# Fitting a minibinder to an Actinomycetes immunity repressor

The site on this Actinomycetes immunity repressor mixes aromatic rings and small nonpolar patches with amides, an aspartate and several arginines. A binder must cover the greasy surfaces while offering partners to any polar groups it removes from water. Every structure and outcome described here was computed rather than measured.

Target sequence: MPASKIVDEGEVFRWFAEGKTYEEMIALYREKYSVETTIGLWANFRRRKGMAPRTTRDLDLIPWQVQERHRWAYPLQMLRLEGRRRATGESVRGPDAVRHANFLARLSDRHEVVEYRPETPEGFFYVPRQPTDVDLVRRP

Starting minibinder: MSIKEEAKELLKEIKKEGIENPDKLYKIIKEKYPLLAKALYGDPDNKYYSGGNGMKIEEIEKFIEKILD

The predicted pose of the binder on its target:
């Protein structure tokens, strides 16, 4: 099905940011619009819209499909450093150690988590923690 | 200007001016390249900012090369 048949692209960007699988998108689209879609349609949409492939390194810390324009965002880089640290057990080295420590201190001292809003130019926001937030991020 | 365009311009400036002083490079990035500054240093107006001048020139060049790749 051509991408031109997607009625609300903002909604679809949100689904990607929330970490929906292609199977979930097929089901959501069927439920809402009574239209059958395919894995290929959603993969093509992601590619055409310039969305970076989702990393599987640490889904607890980066549960979103991050857009290419947000690829270099500072909070995303810091979350990747923490994800690598947890996965390998290795200390963060060099100037990244200070950046990483300050990032964690901010979240802890201010009781904040990182939220991803793919429709915005900024992409990432530090927001007040809510009781349902478990770790460093607001899950979609 | 996109972050890739900022990266290209900064790389040209480093080579043309022969910038070897990390403090000078930090000031240039903060003054002229706001997207790079945000990516490299985060939010510069709070105490959790990473201290700006701690990065070596080669580390900044490596980051720029990743953006341009």
């Amino acid at each position: 099905m051509p991408a031109s048949k997607i009625v609300d692209e903002g909604e679809v960007f949100r689904w990607f940011a929330e970490g929906k699988t292609y199977e979930e998108m097929i089901a959501l689209y069927r439920e809402k619009y009574s239209v059958e879609t395919t894995i290929g349609l959603w993969a093509n949409f992601r590619r055409r819209k310039g969305m970076a492939p989702r990393t599987t390194r640490d889904l607890d810390l980066i549960p979103w499909q991050v857009q290419e324009r947000h690829r270099w965002a500072y909070p995303l880089q810091m979350l990747r450093l923490e994800g690598r640290r947890r996965a390998t057990g290795e200390s963060v080295r060099g100037p990244d150690a200070v950046r990483h420590a300050n990032f964690l201190a901010r979240l802890s001292d201010r009781h904040e988590v990182v939220e991803y809003r793919p429709e915005t130019p900024e992409g990432f926001f530090y927001v007040p923690r809510q009781p349902t937030d478990v770790d460093l991020v607001r899950r979609p | 200007m996109s972050i890739k365009e900022e990266a290209k311009e900064l790389l040209k400036e480093i080579k043309k001016e022969g910038i070897e002083n990390p403090d000078k490079l930090y000031k240039i990035i903060k003054e002229k390249y706001p997207l790079l500054a945000k990516a490299l240093y985060g939010d510069p107006d709070n105490k959790y900012y990473s201290g700006g001048n701690g990065m070596k020139i080669e580390e900044i060049e490596k980051f720029i090369e990743k953006i341009l790749d």

Each round compared a variant with the parent, the best design up to that point. All changes were in the 69-residue binder, so higher residue numbers always belong to the target.

## Round 1: F63Q+K66L+I67N

In helix 4, F63, K66 and I67 lay against target W72, with F63 also meeting Q77. Replacing them was predicted to be very harmful. The variant could not be placed reliably, probably because two amides made a poor substitute for nonpolar cover around the indole.

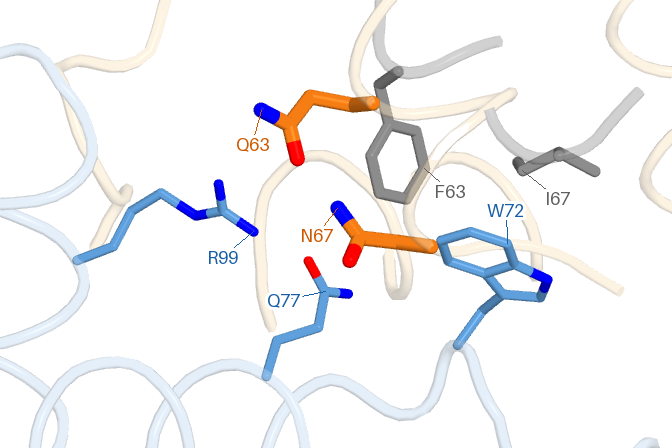
I67N+F63Q overlaid on the parent's pose near W72, Q77 and R99, with old side chains gray, new ones orange and target residues blue. Dashes in these pictures mark polar contacts in a single prediction; the discussion ignores those that don't recur across predictions.

## Round 2: I3K+S50E

I3 in helix 1 touched target W72, and loop residue S50 touched R99. Predicted affinity decreased sharply, and no dependable arrangement emerged. Putting a charge beside the tryptophan may have cost more than glutamate could gain near arginine.

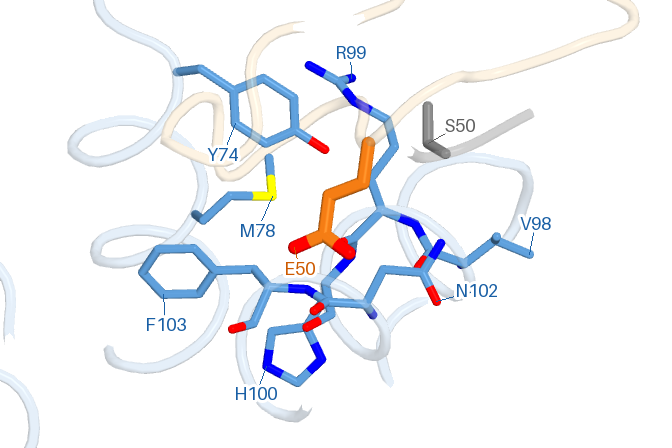
S50E overlaid on the parent's pose near target V98, R99 and N102.

## Round 3: I3L+L40I+M55E

I3 contacted target W72, the L40 backbone in helix 3 hydrogen-bonded to R99, and loop residue M55 rested against P95. The variant was a far poorer predicted binder, with uncertain placement. Altered branching or a charge beside proline could be responsible.

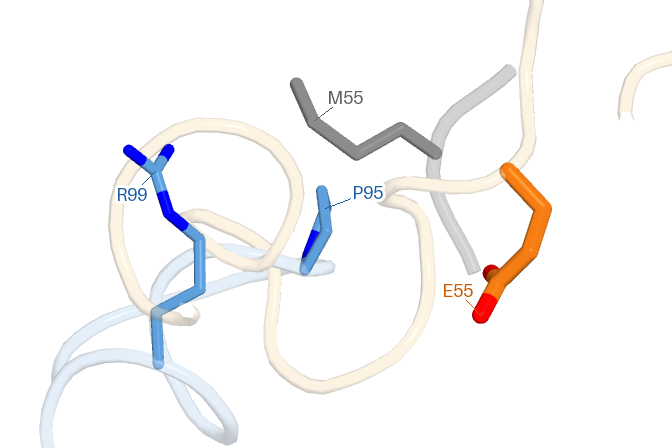
M55E overlaid on the parent's pose near target P95 and R99.

## Round 4: D23E+A39S+E59D

D23 in helix 2 had no lasting contact, the A39 backbone in helix 3 bonded to target Q77 and R99, and E59 in helix 4 touched P95. These changes were predicted to strengthen binding and were carried forward.

S39 kept the backbone bonds and added hydrogen bonds to Q77 and the W72 backbone. D59 still met P95, E23 remained uninvolved, and M55 gained contact with R99. A small hydroxyl satisfying nearby polar groups is a plausible explanation, although A39S was not tested alone.

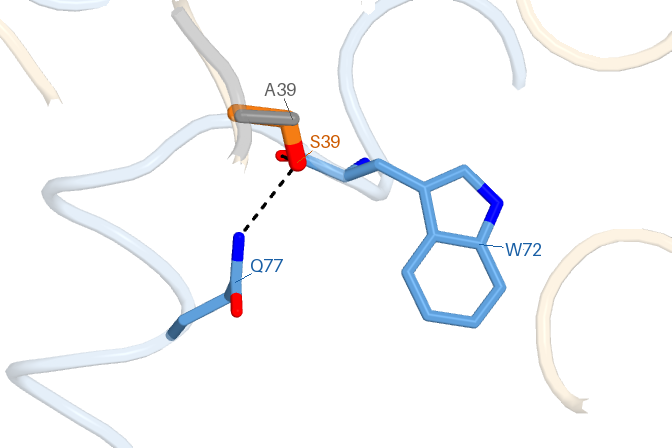
A39S beside target W72 and Q77.

## Round 5: L40E+Y49M+I67F

L40 bonded through its backbone to target R99, I67 touched W72, and loop residue Y49 lacked a regular partner. The set was predicted to weaken binding greatly, leaving no trustworthy pose. Charge at 40 or extra bulk at 67 may have disturbed packing.

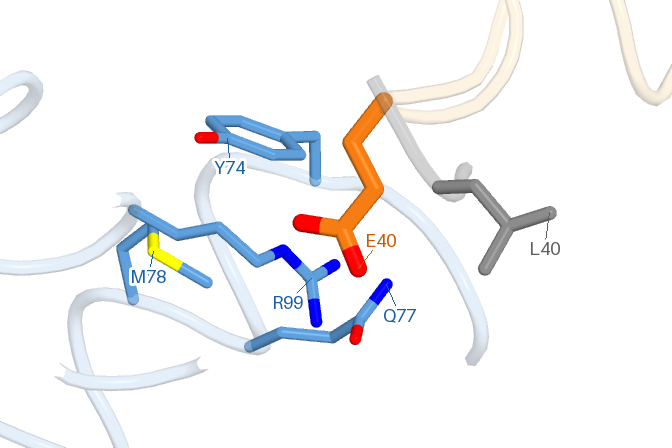
L40E overlaid on the parent's pose near target Q77 and R99.

## Round 6: K38E+K47P+S50P

K38 in helix 3 grazed target Y74, while loop residues K47 and S50 had no persistent contacts in this parent. Predicted affinity increased, and the variant became the parent.

E38 hydrogen-bonded to the Y74 backbone and P47 lay against R110, although F63 lost contact with W72. Unlike lysine, glutamate can accept a backbone hydrogen bond. The prolines may also have stiffened the loop, and removing two lysines may have suited the arginine-rich site.

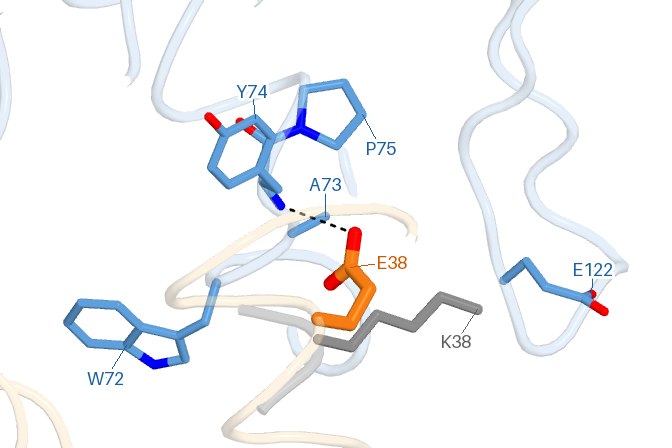
K38E beside target A73, Y74 and P75.

## Round 7: L40Q+Y48E+D59F

The L40 backbone bonded to target R99, loop residue Y48 leaned on R106 and hydrogen-bonded to D109, and D59 met P95. This combination was predicted to be strongly harmful. The binder adopted a different pose, with Q40 and E48 disengaged and F59 just brushing R93. Glutamate at 48 offered neither a ring nor a donor for D109, which probably contributed.

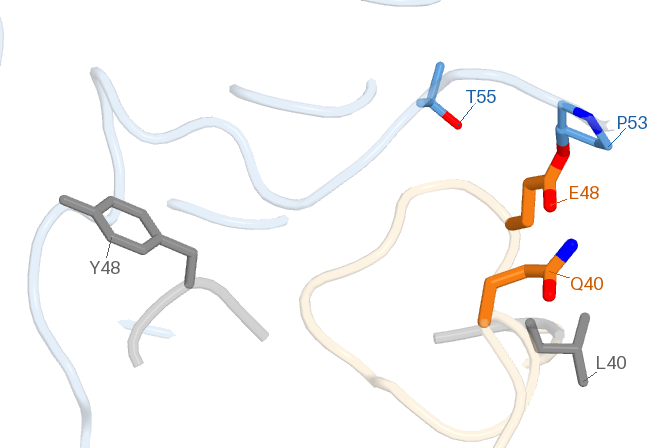
Y48E+L40Q near target P53 and T55, with the parent overlaid on the new pose.

## Round 8: G42N+D43E+D59L

Loop residues G42 and D43 lightly touched target Y74 and R106, respectively, and D59 contacted P95. Predicted affinity fell steeply, and the pose became uncertain. These modest contacts explain little, although the loop may need a backbone shape that favors glycine.

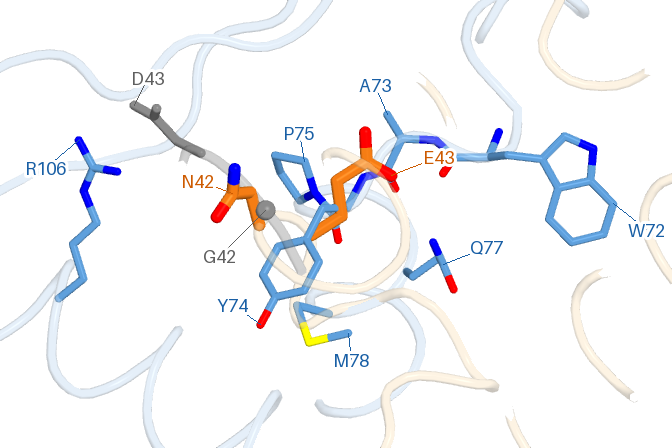
G42N+D43E overlaid on the parent's pose near target Y74 and R106.

## Round 9: L40F+D43L+N46K

L40 held its backbone bond to target R99, while D43 and N46 in the loop skimmed R106. The result was a much poorer predicted binder without a reliable placement. A more positive loop may have repelled R106, or phenylalanine may have crowded helix 3.

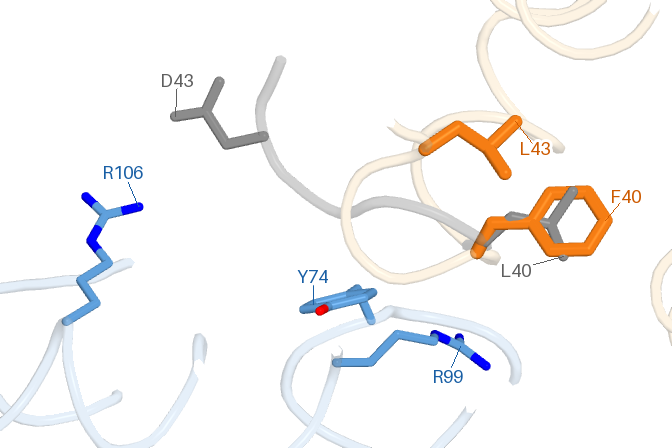
L40F+D43L overlaid on the parent's pose near target Y74, R99 and R106.

## Round 10: S39A+I67E

S39 hydrogen-bonded to target W72, Q77 and R99, and I67 lay against W72. The pair was predicted to weaken binding severely, and no convincing complex formed. Alanine lacks the hydroxyl but had been tolerated in the starting design, so the new charge at 67 seems the larger problem.

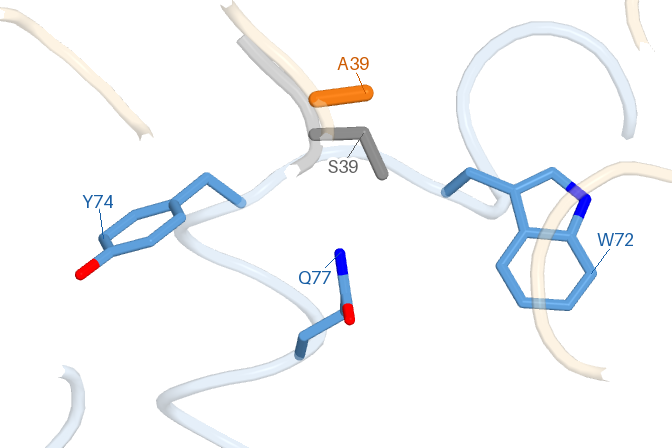
S39A overlaid on the parent's pose near target W72, Y74 and Q77.

## Round 11: Y49F+G54V

Neither loop residue had a consistent target contact. The changes were predicted to be helpful and were kept. V54 settled against target V98, F49 just reached N102, and F63 regained W72. Valine probably supplied nonpolar contact that glycine could not, though F49 may have contributed.

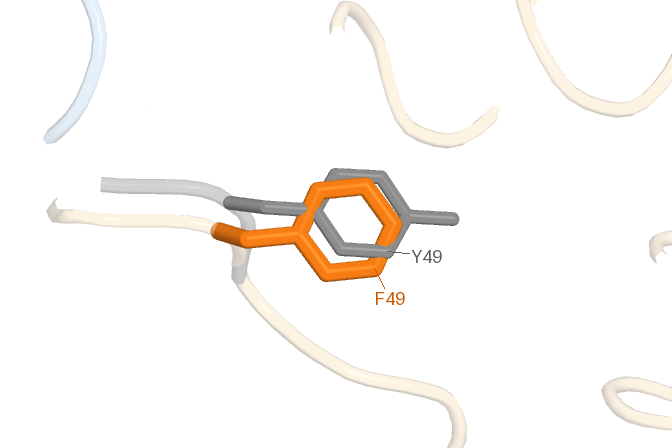
Y49F, with no target residue close enough to be drawn.

## Round 12: P47E+F63E

P47 rested against target R110, and F63 against W72 and Q77. Predicted affinity decreased greatly, with no secure pose. As in round 1, losing the nonpolar ring at 63 was a likely cause, perhaps compounded by a looser loop.

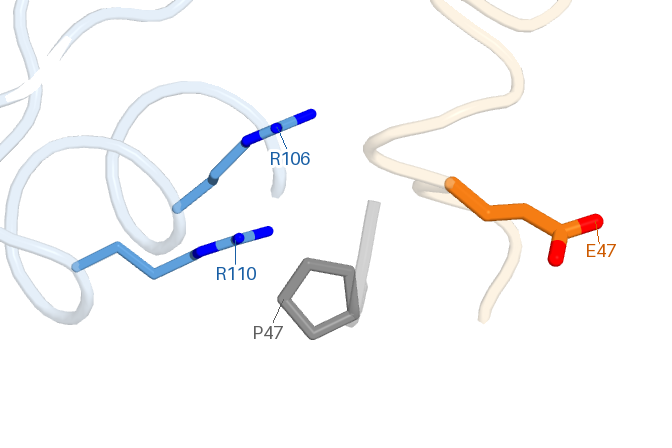
P47E overlaid on the parent's pose near target R106 and R110.

## Round 13: I3V+V54A

I3 touched target W72, and V54 touched V98. Shortening both gave a poorer predicted binder. V3 scarcely reached W72 and A54 disengaged, while an S39 bond to Q77 and the F63 contact with W72 disappeared. The smaller side chains apparently lacked the necessary reach.

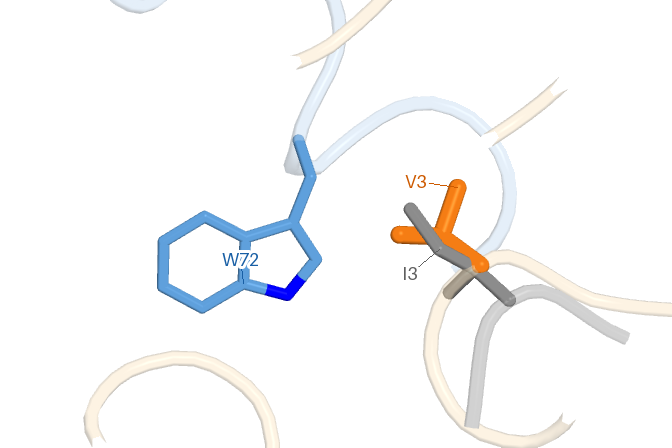
I3V beside target W72.

## Round 14: E38P+L40Y+F63H

E38 bonded to the target Y74 backbone, the L40 backbone bonded to R99, and F63 met W72 and Q77. The changes were predicted to be highly harmful, leaving the placement unresolved. Proline removed the carboxylate and may have distorted helix 3, while tyrosine and histidine added polarity at nonpolar positions.

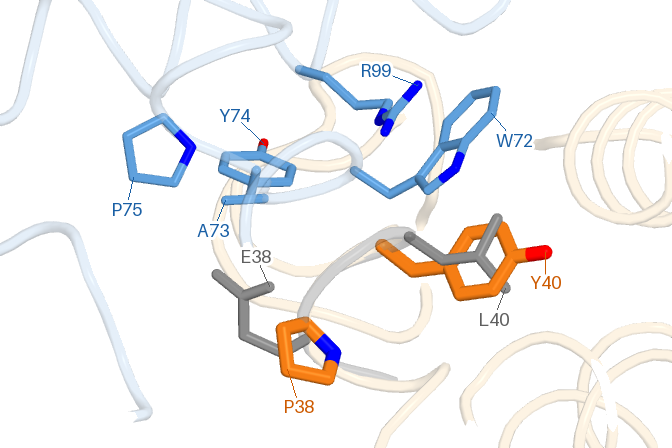
E38P+L40Y overlaid on the parent's pose near target Y74 and R99.

## Round 15: D45N+F49I+V54T

In the loop, D45 had no stable partner, F49 grazed target N102, and V54 contacted V98. Predicted affinity decreased. N45 and I49 behaved like their predecessors, but T54 lost V98. Because threonine resembles valine in shape, this suggests that nonpolar character matters at 54 as well as size.

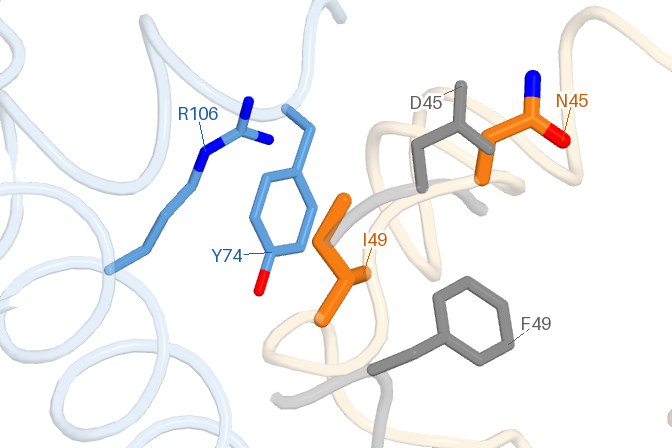
F49I+D45N with target Y74 and R106.

## Round 16: E38M+Y48F+I67T

E38 bonded to the target Y74 backbone, and I67 touched W72. Y48 lay along N102, A105, R106 and D109, hydrogen-bonding to D109 and, through its backbone, to N102. The variant was a far poorer predicted binder and could not be positioned with confidence. Lost hydrogen-bonding groups at 38 and 48 and reduced cover for W72 could each have contributed.

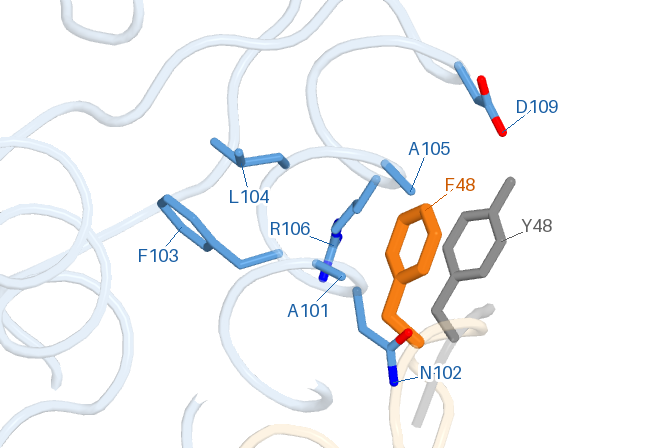
Y48F overlaid on the parent's pose near target N102, A105, R106 and D109.

## Round 17: E38N+Y48R+F63P

E38 engaged target Y74, Y48 lay along the helix bearing D109, and F63 met W72 and Q77. These changes were predicted to weaken binding drastically, and no credible pose remained. Arginine may have been repelled by R106, while proline removed an aromatic ring and probably disrupted helix 4.

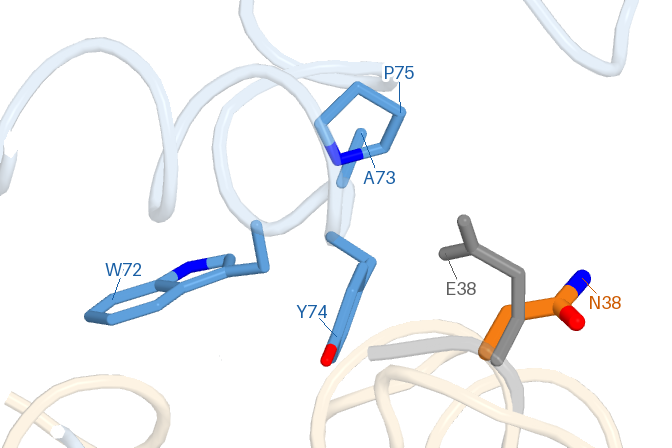
E38N overlaid on the parent's pose near target A73, Y74 and P75.

## What this target wants from a binder

The best design came from round 11 and carried D23E+K38E+A39S+K47P+Y49F+S50P+G54V+E59D. It was a far better predicted binder than the start, with a confidently modelled interface.

Final sequence: MSIKEEAKELLKEIKKEGIENPEKLYKIIKEKYPLLAESLYGDPDNPYFPGGNVMKIEDIEKFIEKILD

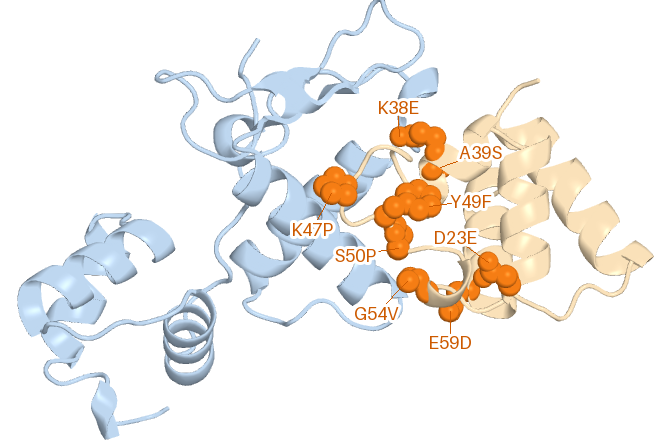
The final complex, with the target pale blue, the binder pale orange and side chains that differ from the start as orange spheres.

The predictions favor substantial nonpolar side chains around target W72, supplied by binder I3, F63 and I67, with K66 alongside. They also favor valine at 54 against target V98, while D59 meets the nearby P95.

In helix 3, the preferred pattern is an acceptor at 38 for the Y74 backbone, a small hydroxyl at 39 for Q77 and the W72 backbone, and leucine at 40, whose backbone bonds to R99. In the loop, the models favor tyrosine at 48, lying along the target helix and bonding to D109. D43 forms a salt bridge with R106 in the final model, and P47 rests against R110.

The predictions argue against polar or shortened replacements around W72 and V98, added positive charge near R106, and prolines within helices. Every variant altering binder L40, Y48, F63 or I67 was a much poorer predicted binder, but changes always came in groups, so each single-position preference remains an inference.